# Substitutions in a nanobody against Rof

The target is Rof, a bacterial transcriptional antiterminator. Its site combines strands, loops and helical segments, with hydrophobic side chains lying among charged ones.

Target sequence: MSHPSDPYTPINCEFHDVLEATATRRTEAVIRFLDDDGATQERETRIVTLSARDGVEYAELGTGERIRLDRLIAVGGSVLADFAPPA

The binder is a nanobody (VHH) of 120 residues, with binding loops called CDR1, CDR2 and CDR3.

Starting sequence: EVQLVESGGGLVQPGGSLTLSCAASGSSLIIVIYAWYRQAPGKKRELVAGINRLDMTRYMDSVKGRFTISRDNAKNSVYLQMNSLRAEDTAVYYCAAEMIDRRGGLYTYWGQGTLVTVSS

Predicted starting complex, target first:
């Protein structure tokens, strides 16, 4: 069972631009993310679209999975932490 | 060269407590997950607890409520507080870190292990 109380933190806007570009290109990429259990997962697929609901943004993958944007680790070779906000 | 160094293992009586520590050094890679694994003689290595960069935690069922994982990013360190220890917790405990490089490559690094013995 997922943990719906896990707070969402919006991602860096430059990384968000990377995700939008990736979805627009319709190319398959290696996508690494944290699953609902907090473990790393990897898919080689495309981002079908980006969506938002109740202030939470998601990447909808070609696998049918919806991944919160703040749980993404890397897409293609773009690493989220390189775009992290200042500490 | 990435190095993970565990400490804090030892001999403790049932019901006792220990704190394990693990310090990561030698890398500019981004740590995505810290984890503690353990391996008892004749058994497969098993995940005990994990914590990720979003502070999401996971625990094996037999340790929930007794063990607590935490991290300190300023010290590149992860900790495992073990309370209410039982004989079945006897094992070599290993620190592991999953790190990502700037090209999106994910790598797992392991410490040398620290022995925890729970015996009366």
């Amino acid at each position: 069972m997922s943990h719906p109380s896990d707070p969402y933190t919006p991602i860096n806007c430059e990384f968000h631009d990377v995700l939008e570009a990736t979805a627009t290109r319709r190319t398959e990429a290696v996508i690494r993310f944290l699953d609902d259990d907090g473990a790393t997962q990897e898919r080689e697929t495309r981002i079908v679209t980006l969506s938002a609901r109740d202030g939470v943004e998601y990447a909808e993958l070609g696998t049918g999975e919806r991944i919160r944007l703040d749980r993404l680790i890397a897409v293609g070779g773009s690493v989220l932490a390189d775009f992290a906000p200042p500490a | 060269e990435v190095q993970l160094v565990e400490s804090g293992g030892g001999l403790v009586q049932p019901g006792g407590s220990l704190t394990l520590s693990c310090a990561a050094s030698g890398s500019s890679l981004i740590i995505v997950i810290y984890a503690w694994y353990r391996q008892a003689p004749g058994k497969k290595r098993e995940l005990v607890a994990g914590i990720n960069r979003l502070d999401m935690t996971r625990y094996m069922d037999s340790v929930k409520g007794r063990f607590t994982i935490s991290r300190d990013n300023a010290k590149n360190s992860v900790y495992l507080q073990m309370n209410s220890l039982r004989a079945e917790d006897t094992a070599v405990y290993y620190c592991a870190a999953e790190m990502i490089d700037r090209r999106g490559g994910l790598y797992t690094y392991w410490g040398q292990g620290t022995l925890v013995t729970v015996s009366s």

Residues are numbered sequentially along each chain, not by an antibody convention. All structures and outcomes here are computed, and none is measured experimentally. Each variant is built on the best design so far, the incumbent, and compared with it.

## Arginine 58 to isoleucine

The binder's Arg58, in CDR2, grazes Rof's Asp37 and Ala39. Is predicted binding worse or better with isoleucine here?

Prediction: Far worse, and the starting design stays. The variant has no reliable placement on Rof. Losing a positive charge near Asp37 may matter, although such light contacts hardly explain so large an effect.

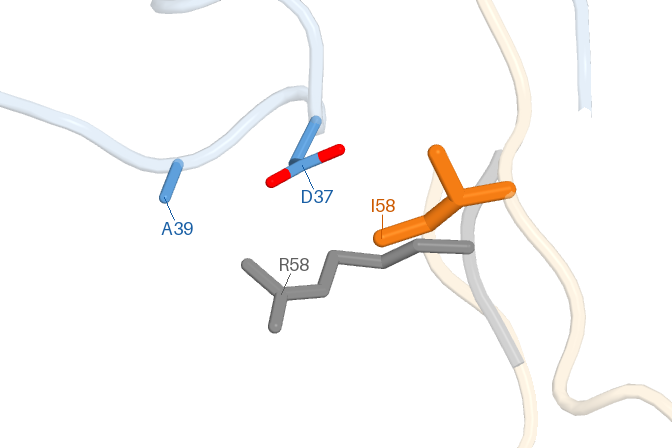
Arginine 58 to isoleucine, with the old side chain gray, the new one orange, and Rof's Asp37 and Ala39 blue. Throughout, dashed lines are the polar contacts of just the one model drawn; a bond that most other predictions lack is treated as absent in the text.

## Isoleucine 33 to arginine and arginine 103 to lysine

In CDR1, Ile33 rests against Rof's Ala39 and Thr40, while Arg103 in CDR3 brushes Rof's Gly76 and Gly77. Is this double variant expected to be a stronger binder?

Prediction: Yes, stronger, and it becomes the incumbent. Arg33 keeps the packing against Thr40, and Lys103 lightly touches both glycines and Rof's Val79. The added positive charge may suit a site rich in aspartates, but neither substitution can be credited alone.

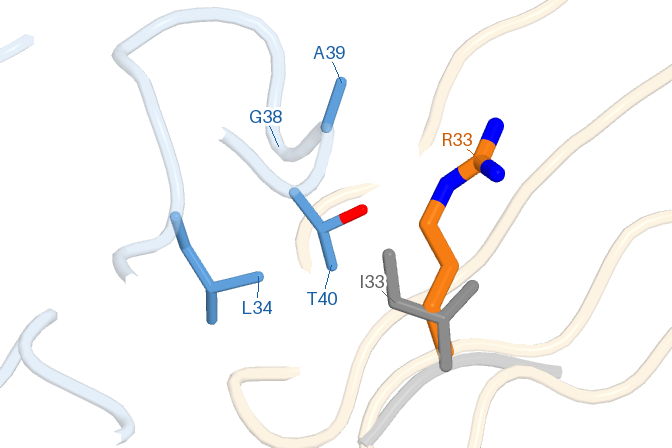
Isoleucine 33 to arginine, with Rof's Leu34, Gly38, Ala39 and Thr40.

## Asparagine 52 to serine

Asn52 in CDR2 lies against Rof's Leu34 and hydrogen-bonds to the backbone of its Gly38. How would serine change the binder's modelled engagement?

Prediction: It weakens engagement, so the incumbent stands. Ser52 still meets Leu34 but loses the hydrogen bond, probably because it is shorter. A new salt bridge between the binder's Arg102 and Rof's Asp82 apparently does not compensate.

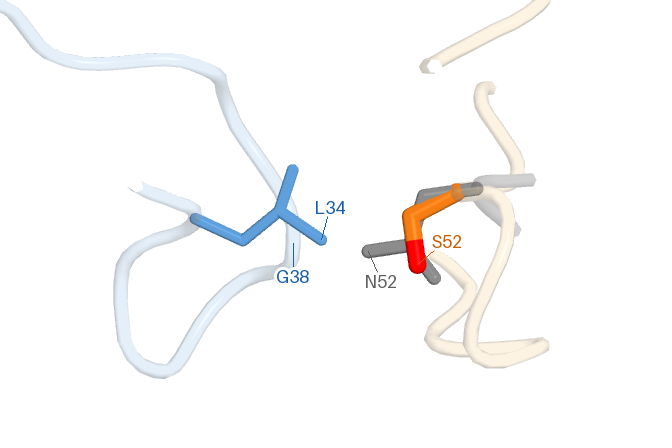
Asparagine 52 to serine, beside Rof's Leu34 and Gly38.

## Lysine 103 to serine

The binder's Lys103 skims Rof's Gly76, Gly77 and Val79. How does serine affect the computed thermodynamic favourability of binding?

Prediction: It goes down sharply, and lysine stays. No dependable binding arrangement emerges. Length or positive charge, which lysine and arginine share, may matter more than these faint contacts suggest.

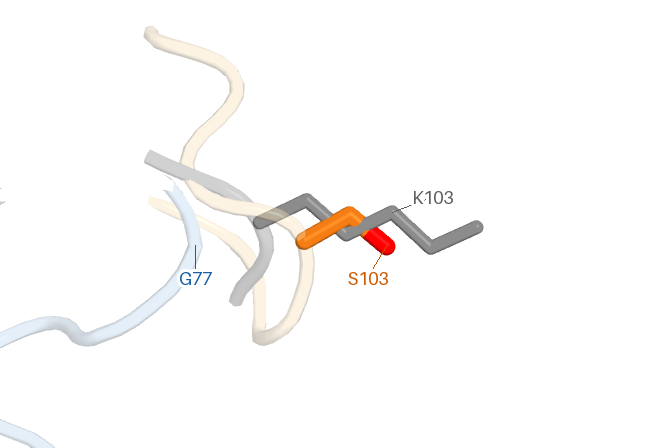
Lysine 103 to serine, near Rof's Gly77.

## Valine 32 to phenylalanine

Val32 in CDR1 sits against Rof's Ile73. Is predicted binding worse or better with phenylalanine?

Prediction: Much worse, so valine is retained. The variant cannot be positioned with confidence. Both side chains are hydrophobic, which suggests that the ring is too bulky for the space beside Ile73.

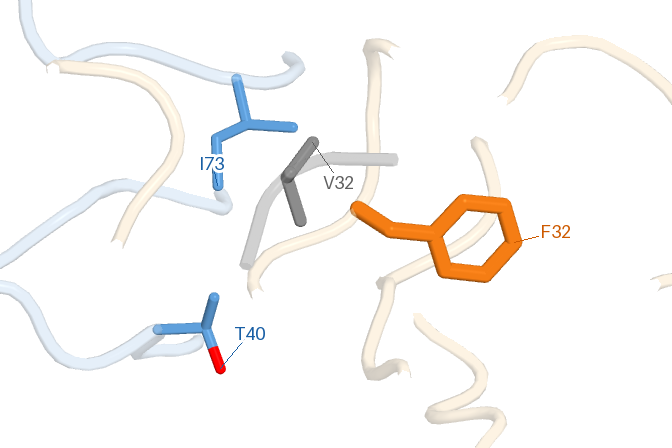
Valine 32 to phenylalanine, overlaid on the earlier design's pose, with Rof's Thr40 and Ile73.

## Aspartate 101 to glycine

Asp101 in CDR3 makes only glancing contact with Rof's Val79. Is the glycine variant expected to bind more strongly?

Prediction: No, it is a far weaker binder and is set aside. Its placement is uncertain, and the old contact does not explain the loss. Glycine may loosen a loop that needs to hold its shape.

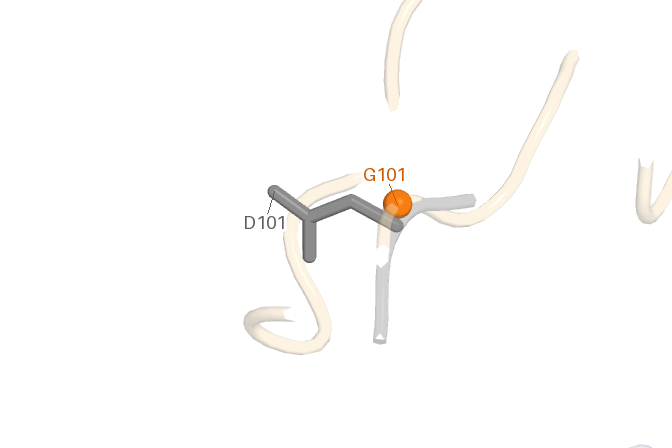
Aspartate 101 to glycine, with no Rof residue close enough to draw.

## Isoleucine 100 to valine

Ile100 in CDR3 packs against Rof's Ile73 and Val79. How would valine change modelled engagement with the target?

Prediction: It strengthens engagement and is carried forward. Val100 keeps both partners. Still branched and hydrophobic but one carbon smaller, it may settle onto this patch with less crowding.

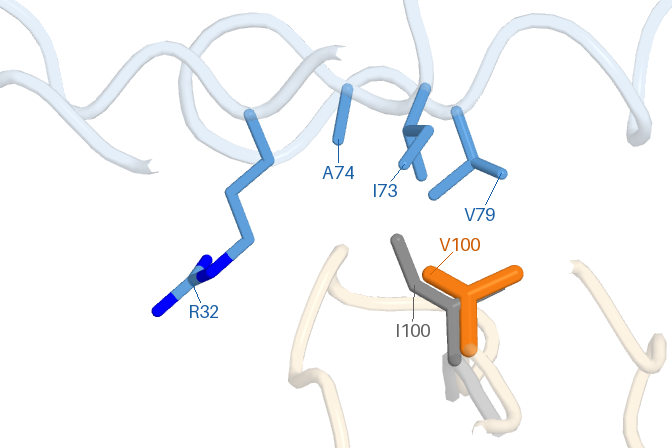
Isoleucine 100 to valine, with Rof's Arg32, Ile73, Ala74 and Val79.

## Glycine 104 to asparagine

The backbone of Gly104 in CDR3 hydrogen-bonds to Rof's Arg32. How is the computed favourability of binding affected by asparagine?

Prediction: It falls steeply, and glycine remains. No convincing complex forms in the model. The hydrogen bond may require a close approach or a backbone shape that a side chain hinders.

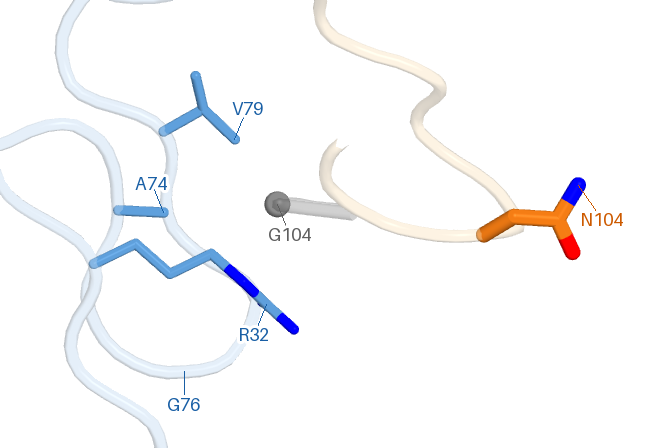
Glycine 104 to asparagine, overlaid on the earlier pose, with Rof's Arg32, Ala74, Gly76 and Val79.

## Arginine 53 to lysine and leucine 54 to aspartate

In CDR2, Arg53 hydrogen-bonds to Rof's backbone at Asp70 and Leu72, and Leu54 rests on Rof's Leu34 and Arg71. Is predicted binding worse or better with both substitutions?

Prediction: Far worse, and neither is kept. The binder's position is unresolved. Lysine lacks arginine's broad array of hydrogen-bond donors, and aspartate puts a charge against a hydrophobic leucine. Either or both could be responsible.

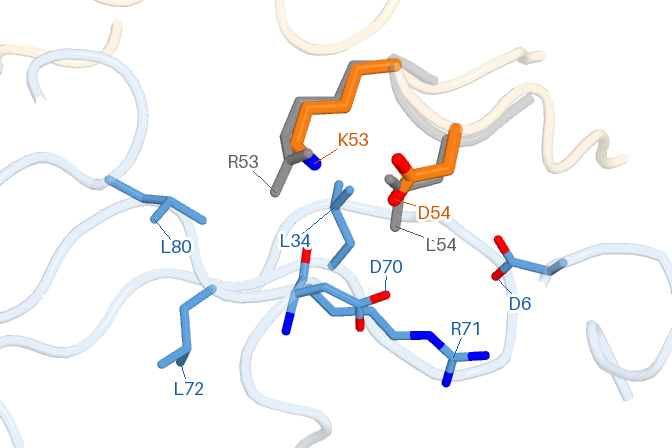
Arginine 53 to lysine and leucine 54 to aspartate, overlaid on the earlier pose, with Rof's Leu34, Asp70, Arg71 and Leu72.

## Leucine 54 to tyrosine

Here the binder's Leu54, against Rof's Leu34 and Arg71, changes alone. Is the tyrosine variant predicted to be a stronger binder?

Prediction: No, it is much weaker, so leucine stays. The model finds no trustworthy fit. A large, rigid ring with a polar tip probably cannot reproduce leucine's compact packing.

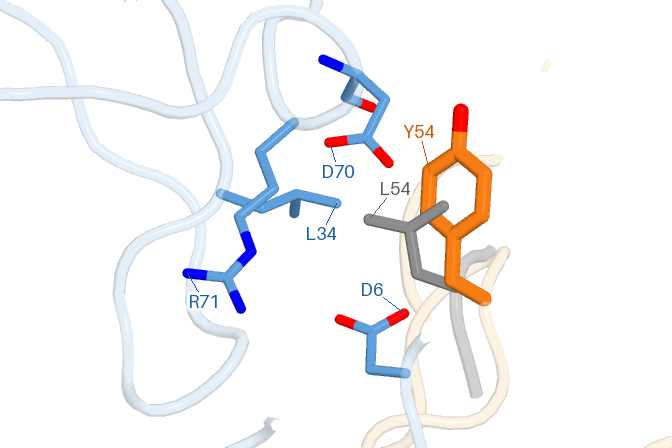
Leucine 54 to tyrosine, overlaid on the earlier pose, with Rof's Asp6, Leu34, Asp70 and Arg71.

## Methionine 56 to tyrosine and arginine 102 to leucine

Met56 in CDR2 lies on Rof's Asp36 and Gly38, while Arg102 in CDR3 grazes Rof's Gly77, Val79 and Asp82. How would the pair change modelled engagement?

Prediction: It greatly weakens engagement, and the incumbent holds. No reliable pose is found. Tyrosine may follow the target's loop less easily than flexible methionine, and leucine removes a positive charge near Asp82, but the effects cannot be separated.

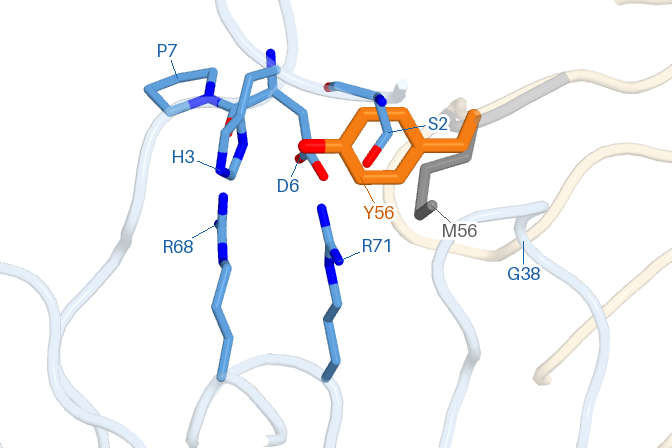
Methionine 56 to tyrosine, overlaid on the earlier pose, with Rof residues including Asp6, Gly38, Arg68 and Arg71.

## Lysine 103 to threonine

The incumbent's Lys103 just reaches Rof's Gly76, Gly77 and Val79. What does threonine do to the computed favourability of binding?

Prediction: It goes down, and lysine is retained. Thr103 brushes the same residues, so contacts do not explain the difference. As with serine, the loss of a long, positive side chain is a plausible cause.

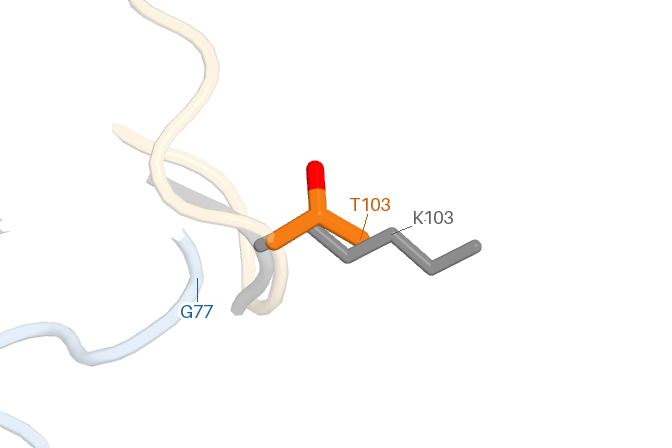
Lysine 103 to threonine, near Rof's Gly77.

## Valine 100 to tyrosine

The binder's Val100 nestles against Rof's Ile73 and Val79. Is predicted binding worse or better with tyrosine?

Prediction: Far worse, and valine stays. The variant has no clear docking position. Since valine also outranks isoleucine, limited room is the likely reason.

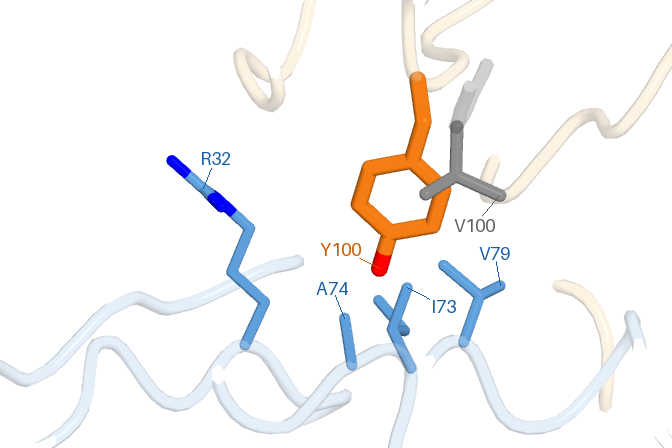
Valine 100 to tyrosine, overlaid on the earlier pose, with Rof's Arg32, Ile73, Ala74 and Val79.

## Tyrosine 34 to methionine

Tyr34 in CDR1 has no lasting contact with Rof. Is the methionine variant expected to be a stronger binder?

Prediction: Yes, stronger, making it the new incumbent. Met34 makes no persistent contact either, so the interface offers no direct explanation. It may alter the nanobody's internal packing and thereby how its loops sit.

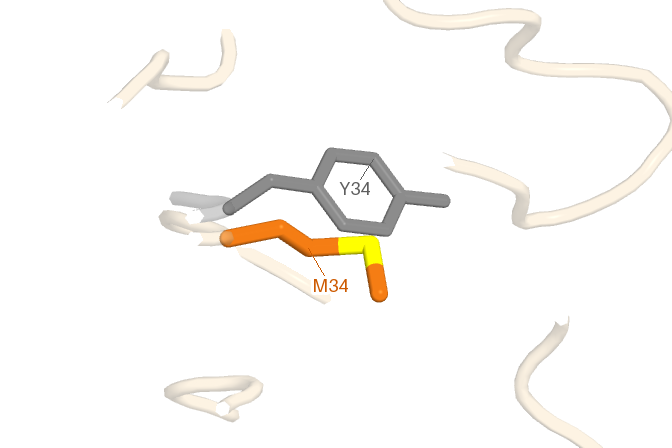
Tyrosine 34 to methionine, with no Rof residue near enough to show.

## Isoleucine 30 to histidine, arginine 33 to threonine and asparagine 52 to serine

The binder's Ile30, Arg33 and Asn52 rest on Rof's Ala81, Thr40 and Leu34 respectively, and Asn52 also hydrogen-bonds to Rof's Gly38 backbone. How would these substitutions together change modelled engagement?

Prediction: They strengthen engagement, and all are carried forward. His30 stays on Ala81 and adds a hydrogen bond to Rof's Asp82. Thr33 only brushes Leu34, Gly38 and Thr40, while Ser52 keeps Leu34 but loses the hydrogen bond. Elsewhere, the binder's Val32 gains packing against Rof's Leu34, and its Arg58 against Rof's Ala39.

The new hydrogen bond may help, and smaller side chains may let their neighbours approach more closely. Serine 52 alone ranks worse in an earlier background, so it is probably either outweighed here or better suited to its new surroundings.

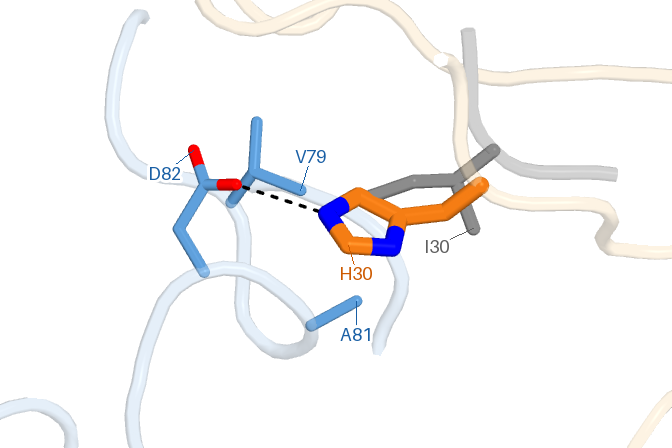
Isoleucine 30 to histidine, with Rof's Val79, Ala81 and Asp82.

## Histidine 30 to valine and valine 100 to arginine

The binder's His30 touches Rof's Ala81 and hydrogen-bonds to Asp82 beside it, while Val100 covers Rof's Ile73 and Val79. How does this pair affect the computed favourability of binding?

Prediction: It drops greatly, and both substitutions are discarded. The complex is poorly defined. Valine's side chain cannot form histidine's hydrogen bond, and arginine brings bulk and charge to a hydrophobic patch, so both may contribute.

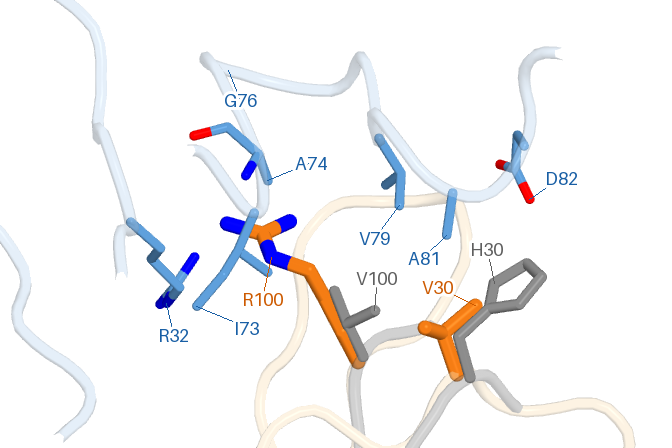
Valine 100 to arginine and histidine 30 to valine, overlaid on the earlier pose, with Rof's Ile73, Val79, Ala81 and Asp82.

## Serine 52 to glutamate, arginine 58 to leucine and lysine 103 to serine

The binder's Ser52 and Arg58 lie against Rof's Leu34 and Ala39 respectively, and Lys103 skims Rof's Gly76, Gly77 and Val79. Is predicted binding worse or better with all three replaced?

Prediction: Much worse, leaving the incumbent in place. No credible placement emerges. Serine 103 alone is already very costly in an earlier variant, and the other substitutions make CDR2 more negative near an acidic target loop, which may add to the loss.

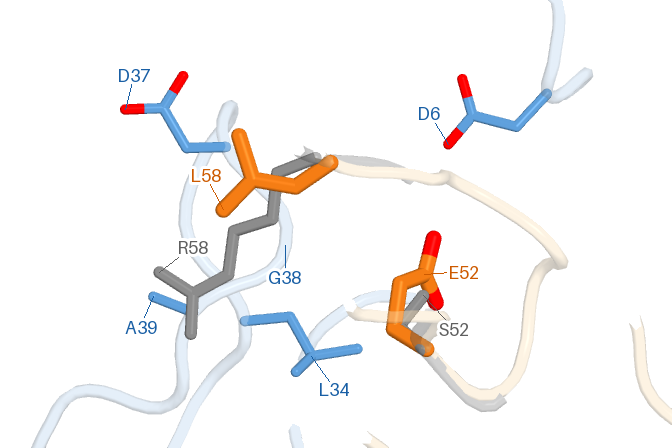
Serine 52 to glutamate and arginine 58 to leucine, with Rof's Leu34, Asp37, Gly38 and Ala39.

## Glycine 104 to aspartate

The binder's Gly104 holds Rof's Arg32 through a backbone hydrogen bond. Is the aspartate variant predicted to bind more strongly?

Prediction: No, far more weakly, so glycine is kept. Asp104 makes no consistent target contact, even with the oppositely charged Arg32, though the binder's Arg102 now rests on Rof's Asp82. Together with the asparagine variant, this suggests that glycine's size or backbone freedom matters more than charge pairing.

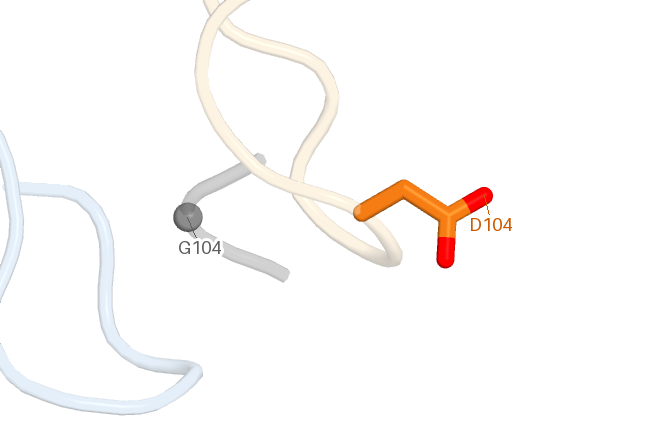
Glycine 104 to aspartate, with the old binder overlaid on the new pose and no Rof residue close enough to draw.

## The resulting design and what Rof asks of a binder

The best design overall is the incumbent formed by isoleucine 30 to histidine, arginine 33 to threonine and asparagine 52 to serine. It also inherits Met34, Val100 and Lys103. Its predicted binding is far better than the starting design's, and its interface is modelled with confidence.

Final sequence: EVQLVESGGGLVQPGGSLTLSCAASGSSLHIVTMAWYRQAPGKKRELVAGISRLDMTRYMDSVKGRFTISRDNAKNSVYLQMNSLRAEDTAVYYCAAEMVDRKGGLYTYWGQGTLVTVSS

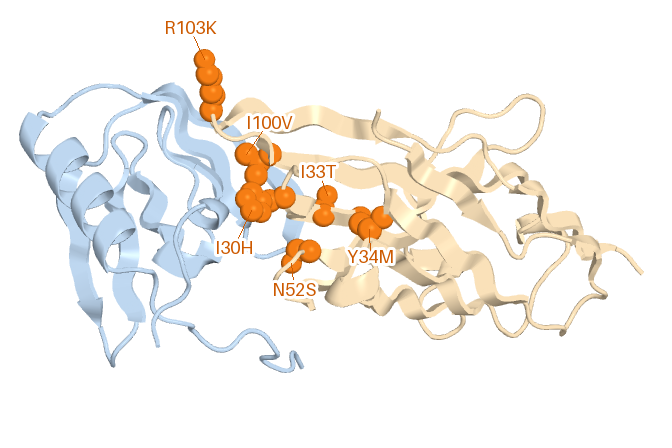
The whole final complex, with Rof pale blue, the binder pale orange, and side chains that differ from the start as orange spheres.

The predictions favour compact hydrophobic side chains on Rof's nonpolar surface: the binder's Val32 against the target's Leu34 and Ile73, Leu54 against its Leu34 and Arg71, and Val100 against its Ile73 and Val79. The binder's Ser52, Met56, Arg58 and Leu106 extend the packing across Rof's Leu34, Gly38, Ala39, Arg32 and Thr40.

The favoured design also supplies hydrogen bonds, from His30 to Rof's Asp82, Arg53 to Rof's backbone at Asp70 and Leu72, Glu98 to Rof's Thr40, and the Gly104 backbone to Rof's Arg32. Glu98 and Leu106 are never varied, and His30, Arg53 and Met56 change only in combinations, so their individual importance is less certain.

On the binder, the predictions argue against aromatic rings at positions 32, 54 and 100, and against replacing Gly104. They also favour keeping Asp101 and long, positive side chains at 58 and 103, where even a light touch on the target does not make a residue safe to replace.